Engineer: The target is a DUF2119 domain-containing protein from Methanosarcina: MNTDRIENSCGIEKSEAIENSGGIEKSEAIENSKATKSSETIKSSETIKSSETIENSKGKESSRDSFFSNHECTEMRSDSYPDARMKIYGHERPVRLFVAGLHGDEWKDTTGLLKGIKPPKTGSLALIPLVDCGKYISTLNPDYYPETGKKIIRAIEELKPEIYIELHSYSGENLEKLAGKHRLELIGVPAYSILKEGVLLGSVSPWVRRKYFPKEALCLSFELRKGSMESRKFAARMLEVLKEIQSRDEFIEYMKKEYPAQAKKAMEDYLRFYGEI

The starting design is a 64-residue minibinder: MAFGFDPDSEEDVELYRRYSDPNTPEGRRFRQLMKEALLEGSDPFWVSLLSEEQKEEIRRRLRR

Predicted starting complex, target first:
């Protein structure tokens, strides 16, 4: 078996384990989250005076979201829960729709990224920070989008976005299964592309892509490494790029320029995939 | 191609196993779906990096 694993297993500076092993700040950045679960669930109180949920005129950021954690999923999926509502900035085209928290516990690493995004400079941006947190239902299941993800479909039908981004997360020990250099040879489908800090780039499920989007739309899926602040930081930077992109072609050019090796590898994999089927 | 697959999900693992194996009815159906998507222009993102000449050559082969 070939092991030219892209060395990208960190291949990057692999072994750089060395890096300042001492200087690493653990993840304590989050340690205080324990307290958040309760107070921020306001949900109940309602009231939220809710207005605030939409208001965010400082809307650029909500100071409360850094403490939310571990809700019972039933409460968190309700439209009365603020993270489950769609927020929209702007009203001109292009329309961009970013969704997170699509199933299972993915909300833990992804919902916060959408709560902190600031409005775009042009066009509009719609955000659904939390779609569902219940039992994991795969987006490869043809019933996901009509049932679990129905709020996504309603947003797509109402807004007709030109740019659609899903945020997902994966357990780090699964990196090889998702992005291994030989994935196409071993299991018959191309690998995710590894961008940086454990963030992977792929496509969205054909069940949503083919049925709801025209061929010119940009539809992407990102996978973040669960528990990794570095993944979240890098993903946030990618979302800032995507928030300002006008079209699929513009993003294609961005990727060719900034990630030429990944672009080359993916093109080779897809040429091979289609040549074999 | 990456479709939001989560190896920690038993459902995804089973769906993935069925669709990835070209020797099952589900794997053949998935590959047919991918062919149809390319013919329609609803391809995965990375396929959009291929030139139109490359895509047309693939389409010509798939139509045989």
């Amino acid at each position: 078996m070939n092991t030219d694993r892209i060395e990208n297993s960190c291949g990057i500076e692999k072994s750089e384990a060395i890096e300042n092993s001492g200087g690493i700040e653990k993840s304590e950045a989050i340690e205080n989250s324990k307290a958040t679960k309760s107070s921020e669930t306001i949900k109940s109180s309602e009231t939220i005076k809710s207005s605030e949920t939409i208001e965010n005129s400082k809307g650029k950021e909500s100071s409360r979201d850094s403490f939310f954690s571990n809700h019972e999923c039933t409460e968190m999926r309700s439209d009365s829960y603020p993270d489950a509502r769609m927020k929209i900035y702007g009203h001109e085209r292009p329309v961009r729709l970013f969704v997170a928290g699509l199933h299972g516990d993915e909300w833990k690493d992804t919902t916060g990224l959408l709560k902190g995004i600031k409005p775009p400079k042009t066009g509009s941006l719609a955000l659904i920070p939390l779609v569902d947190c219940g039992k994991y239902i795969s987006t490869l299941n043809p019933d996901y989008y009509p049932e679990t993800g129905k709020k996504i479909i309603r947003a797509i039908e109402e807004l007709k976005p030109e740019i659609y981004i899903e945020l997902h997360s994966y357990s780090g020990e699964n990196l090889e299964k998702l992005a291994g250099k030989h994935r196409l040879e071993l299991i018959g489908v191309p690998a995710y592309s590894i961008l940086k800090e454990g963030v992977l780039l792929g496509s969205v499920s054909p069940w949503v892509r083919r049925k709801y989007f025209p061929k010119e739309a940009l539809c992407l899926s990102f996978e973040l490494r669960k528990g990794s602040m570095e993944s979240r930081k890098f993903a946030a930077r990618m979302l800032e790029v995507l928030k300002e992109i006008q079209s699929r072609d513009e993003f294609i050019e961005y990727m060719k320029k900034e990630y030429p090796a990944q672009a080359k590898k993916a093109m080779e994999d897809y040429l091979r995939f289609y040549g074999e089927i | 191609m990456a479709f939001g697959f989560d190896p920690d999900s038993e459902e995804d693992v089973e769906l993935y196993r069925r669709y990835s194996d070209p020797n099952t009815p589900e794997g053949r159906r998935f590959r047919q779906l991918m062919k149809e998507a390319l013919l329609e222009g609803s391809d995965p993102f990375w396929v959009s990096l291929l030139s139109e000449e490359q895509k047309e050559e693939i389409r010509r082969r798939l139509r045989r």

How does it sit?

Analyst: Every structure and binding change here comes from computation, not from experiment. The binder's opening loop and first helix lie along target Y136, L140 and L178. Its second helix offers E36 and E40 to target R210. On the third, F45 sits among target L218, L220, F251, I252 and M255, while W46 touches target L201 and Y270 and hydrogen-bonds to S193. This design is the template for editing.

Engineer: Tell me whether M to W at position 34 with Q to M at position 54 leaves the binder gripping the target better or worse than the template.

Analyst: Worse, by prediction. Binder M34 touches target F273 and Y274 and hydrogen-bonds to Y274 through its backbone. W34 keeps F273 and reaches P206 but loses Y274, perhaps because the ring is too bulky. M54 rests more fully against target L271, evidently without compensating.

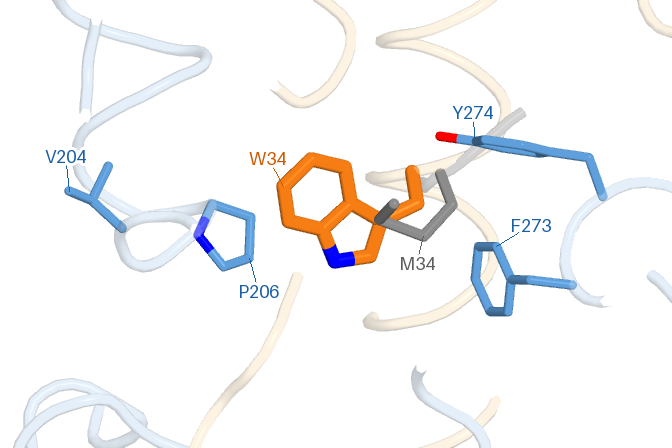
M to W at position 34 near target P206, F273 and Y274, with the old side chain gray, the new orange and target residues blue. Only one of the repeated predictions is pictured each time, with dashes for its possible hydrogen bonds; some don't hold up in repeat predictions, and the text doesn't count them.

Engineer: Are F to Y at position 5, S to D at position 20 and I to L at position 58 deleterious?

Analyst: No, they are predicted to be neutral together. Y5 keeps target L178, D20 settles against I187, and L58 adds L271 to its Y274 contact. The binder's first two residues lose some contacts as the pose shifts, so gains and losses may cancel. The template stays.

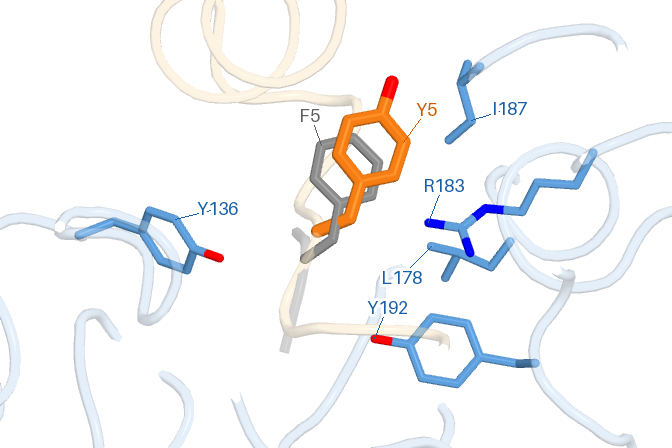
F to Y at position 5, with target L178, R183 and Y192.

Engineer: With G to A at position 4 and F to Y at position 45, does the binder hold on more tightly?

Analyst: Seemingly not; its modelled grip loosens. A4 loses glycine's backbone hydrogen bond to target Y136. Y45 touches target L201, L220 and I252 but gives up L218, F251 and M255. A hydroxyl may suit this greasy pocket poorly, though either edit could be responsible.

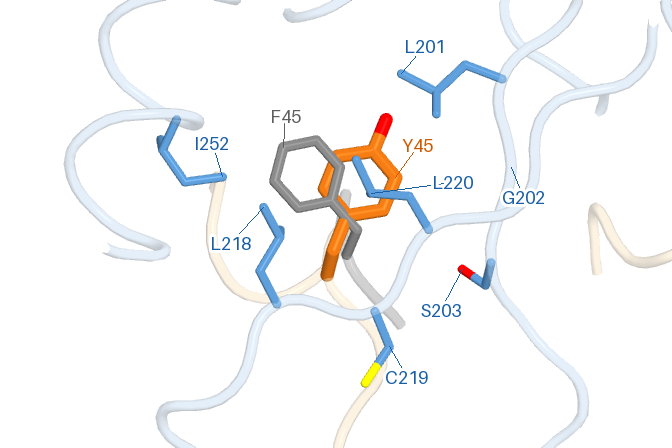
F to Y at position 45, with target L201, L218, L220 and I252.

Engineer: Compare the template with F to Y at position 5 plus E to D at position 40. Which binds more tightly?

Analyst: The new design, in the prediction, so it becomes the template. Y5 still lies against target L178. The shorter D40 keeps the salt bridge to target R210 and adds a backbone hydrogen bond to K215. That may help, but neither edit is isolated.

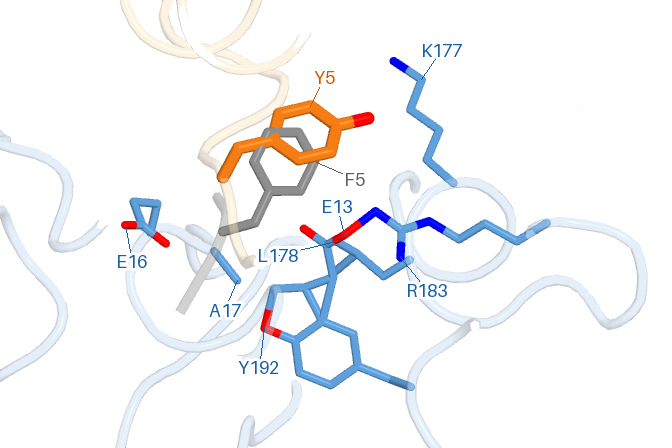
F to Y at position 5, with target K177, L178 and R183.

Engineer: Would R to K at position 31 with F to H at position 45 outcompete the template?

Analyst: No, it is expected to lose. K31 keeps the contact with target I277. H45 hydrogen-bonds to target S203 but leaves L218, F251, I252 and M255, suggesting that a polar bond is a poor trade for hydrophobic burial.

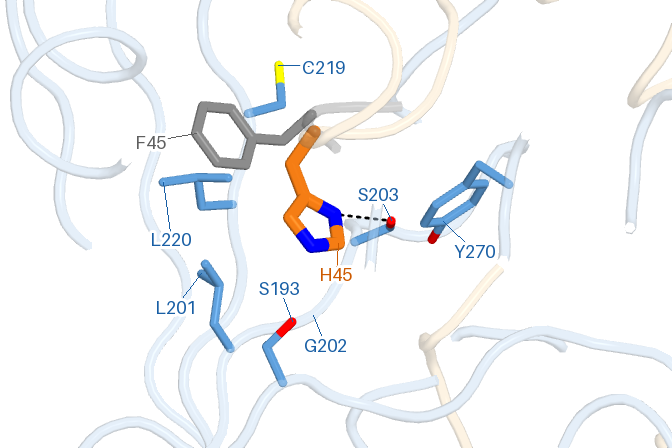
F to H at position 45, with target L201, S203 and L220.

Engineer: Tell me whether the design with D to Y at position 21 and S to Y at position 48 binds better or worse.

Analyst: Far worse, as computed. Position 21 has no lasting target contact either way. Y48 adds target I252 to serine's R248 contact, but the binder shifts, and its M34 and R61 lose their hydrogen bonds to target Y274. The large ring may be displacing it.

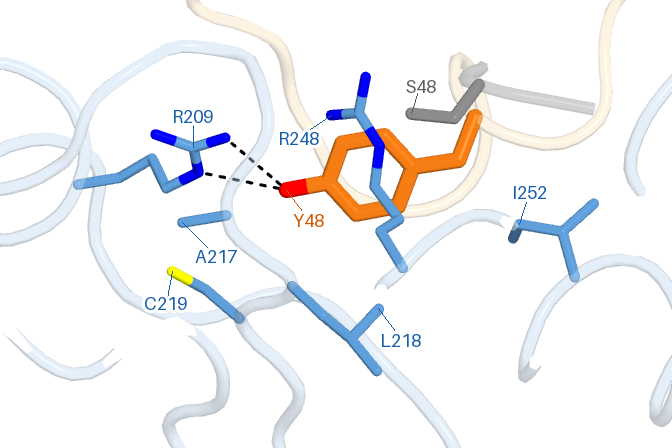
S to Y at position 48, with target R248 and I252.

Engineer: Are Y to F at position 5 and M to Y at position 34 deleterious?

Analyst: Yes, the prediction says so. F5 loses steady contact with target L178. Y34 keeps the backbone hydrogen bond to target Y274 but, like tryptophan, trades packing there for P206. Flexible methionine may fit better, although the reversal at position 5 clouds that reading.

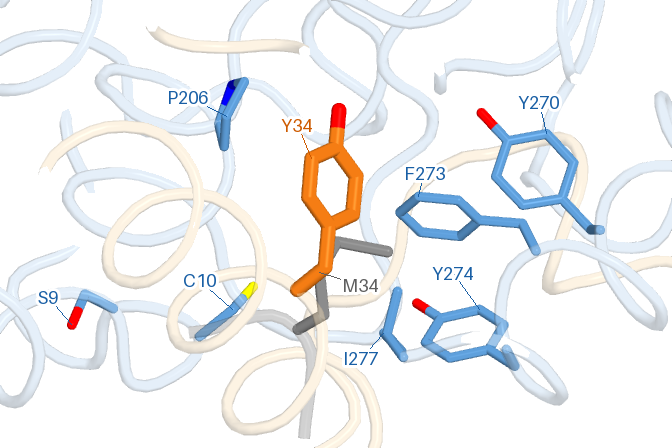
M to Y at position 34, with target P206, F273 and Y274.

Engineer: Do L to G at position 38, D to N at position 43 and L to I at position 49 tighten the hold?

Analyst: Seemingly not; predicted binding falls sharply, and the binder cannot be placed reliably. In the template, L38 covers target Y274, D43 grazes R209, and L49 touches I252, K256, A263 and M267. Glycine removes a side chain and can destabilize a helix, but any explanation is tentative.

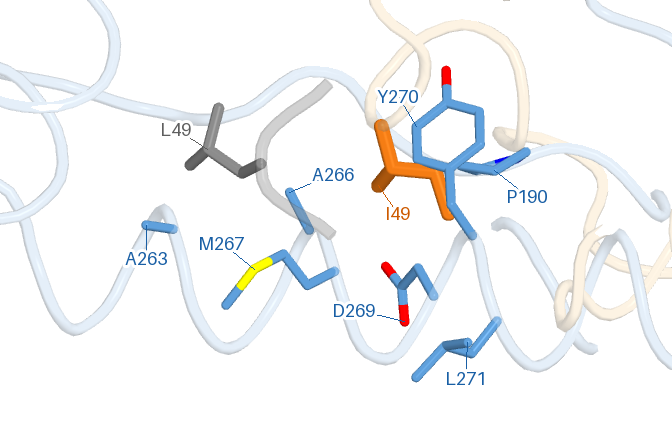
L to I at position 49, laid onto the earlier pose, with target A263, M267 and Y270.

Engineer: Which binds more tightly, the template or Y to F at position 16 with D to V at position 43?

Analyst: The edited design is predicted to, and both edits carry forward. F16 gives up tyrosine's hydrogen bond to target R183, keeps I187 and gains L140 and V189, a nonpolar patch that plausibly prefers a plain ring. V43, like the aspartate, only brushes target R209.

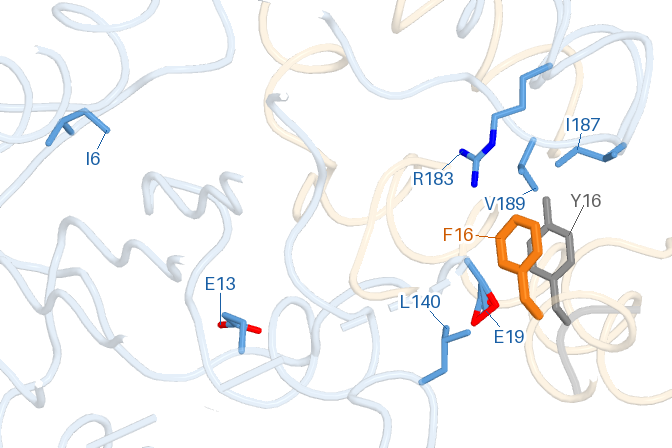
Y to F at position 16, with target L140, R183, I187 and V189.

Engineer: Would D to F at position 6, S to D at position 42 and L to W at position 49 outcompete this template?

Analyst: No, the design is expected to lose badly. D42 forms salt bridges with target R209 and R210, but F6 leaves target Y136, and binder D12 loses its hydrogen bond there. W49 exchanges target I252 and M267 for M255 and A263. The new charge pairs apparently cannot offset these disturbances.

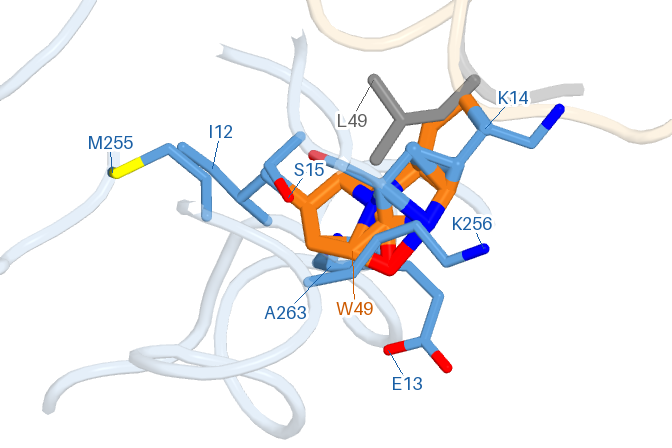
L to W at position 49, with target M255, K256 and A263.

Engineer: Tell me whether F to D at position 45 with S to L at position 48 leaves the binder holding the target better or worse.

Analyst: Worse, the prediction says. D45 pairs with target R209 and R248 but abandons L201, F251, I252 and M255. L48 adds target I252, while binder W46 loses S193 and Q262. Again, a more polar residue at 45 seems to fill the pocket less well.

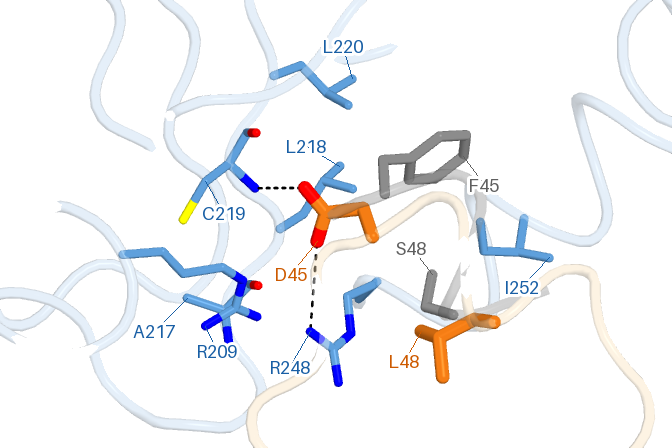
F to D at position 45 and S to L at position 48, with target R209, L220, R248 and I252.

Engineer: Are F to Y at position 30 and L to V at position 38 harmful?

Analyst: No, computed binding is about equal, and the template stands. Y30 meets target P206, W207 and F273, where phenylalanine only skims V189 and F273. V38 still touches target Y274, so a smaller hydrophobic residue appears tolerable.

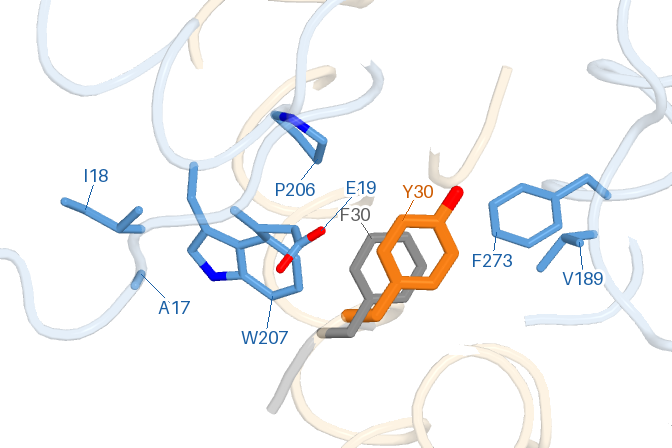
F to Y at position 30, with target P206, W207 and F273.

Engineer: Does the design with L to K at position 38 and R to L at position 61 hold on more tightly?

Analyst: Seemingly not; the modelled grip is much looser, with no dependable placement. In the template, L38 lies against target Y274 and R61 hydrogen-bonds to that residue's backbone. Adding charge at the first and removing the donor at the second could undermine both contacts.

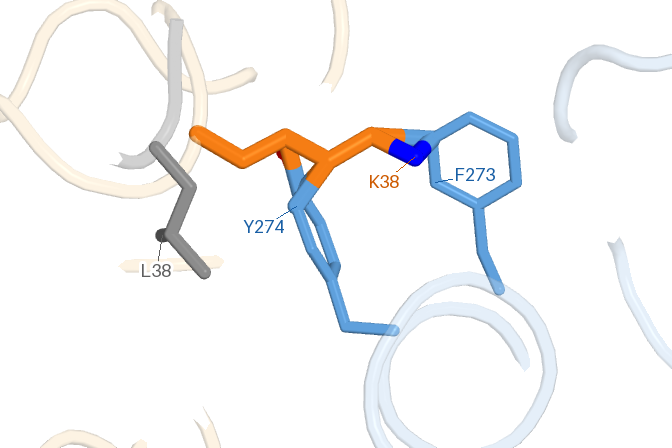
L to K at position 38, with target F273 and Y274.

Engineer: Compare F to M at position 30, S to G at position 48 and R to V at position 59 with the template. Which is tighter?

Analyst: The template, by prediction. M30 reaches target P206, but G48 loses R248. Position 59 stays off the interface, yet nearby binder R61 loses target Y274 and G275. Glycine and valine may weaken their helices.

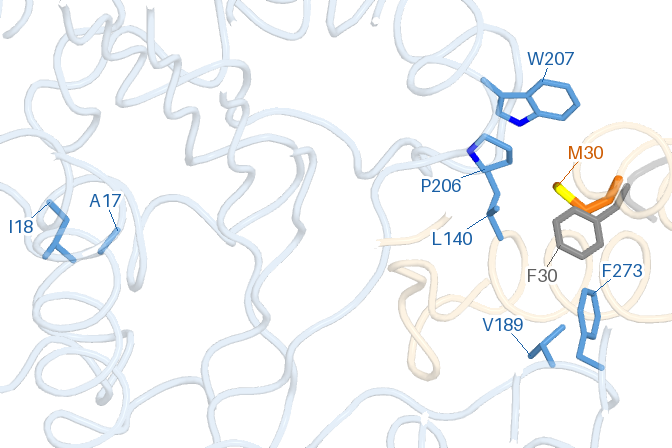
F to M at position 30, with target V189, P206 and F273.

Engineer: Would D to N at position 6, E to P at position 10 and L to F at position 38 outcompete the template?

Analyst: Yes, that design is predicted to, and it takes over as template. The contacts explain little: N6 still touches target Y136, F38 still touches Y274, and position 10 has no steady partner. Ring stacking, less negative charge or proline stiffening the helix's start might contribute.

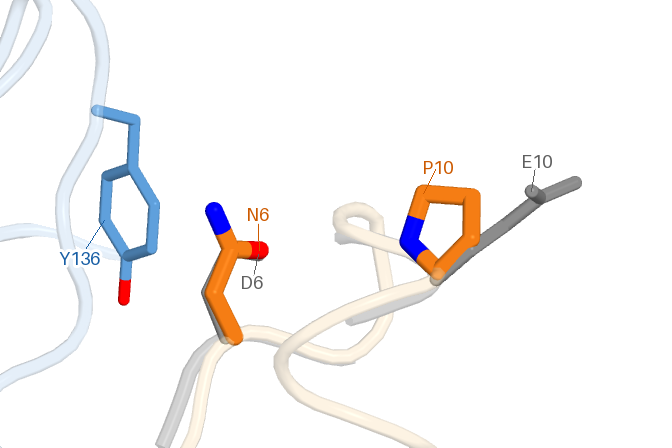
D to N at position 6 and E to P at position 10, with target Y136.

Engineer: Tell me whether A to G at position 37 with W to D at position 46 is better or worse.

Analyst: Far worse in the prediction, which finds no trustworthy binding position. Template A37 rests against target R210, and W46 spans target S193, L201, M255, Q262, A263, A266 and Y270. A small, charged aspartate probably cannot fill that space, and glycine may loosen the second helix.

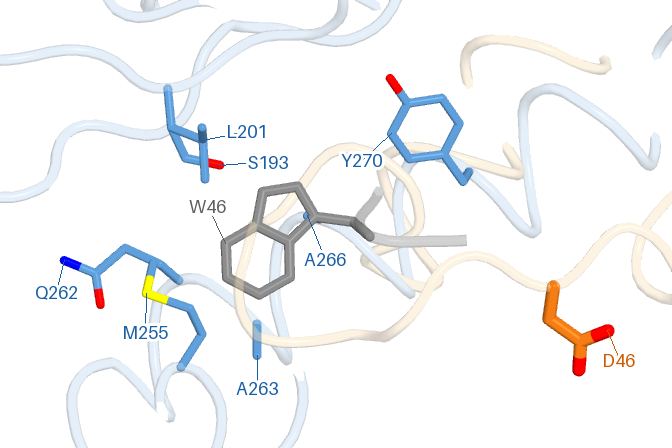
W to D at position 46, laid onto the earlier pose, with target S193, L201, M255 and Y270.

Engineer: Which design is best overall?

Analyst: The one carrying Y5, N6, P10, F16, F38, D40 and V43. It is predicted to bind far better than the start, with a confidently modelled interface.

Its sequence is: MAFGYNPDSPEDVELFRRYSDPNTPEGRRFRQLMKEAFLDGSVPFWVSLLSEEQKEEIRRRLRR

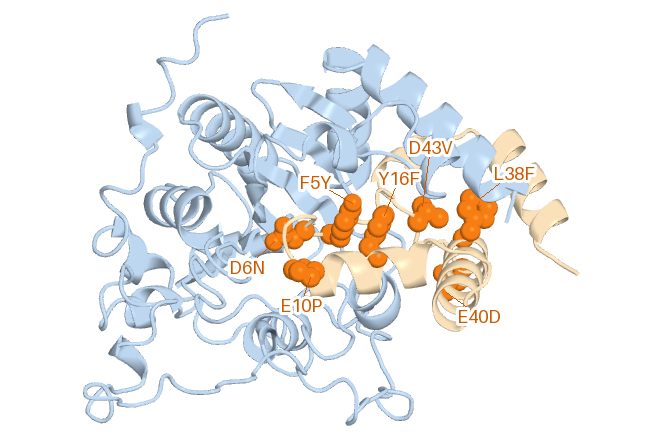
The whole final complex, with the target pale blue, the binder pale orange and side chains that differ from the start as orange spheres.

Engineer: What does this target want from a binder?

Analyst: Since the edits come in groups, single-position lessons are inferences. The predictions favor a hydrophobic core of binder F45, W46 and L49 against target L201, L220, I252, M255 and M267. Around target Y274, they favor flexible M34 and a hydrophobic residue at 38. Binder F16 suits the target's L140, I187 and V189 patch, and Y5 lies against L178. Polar contacts belong at the edges: binder E36 and D40 with target R210, and D12 with Y136 and S138.

The predictions disfavor polar replacements at 45 and 46, large rings at 34 and 49, glycine in the contacting helices, charge at 38 and swapping out the small serine at 48. New salt bridges do not appear to repay lost hydrophobic packing.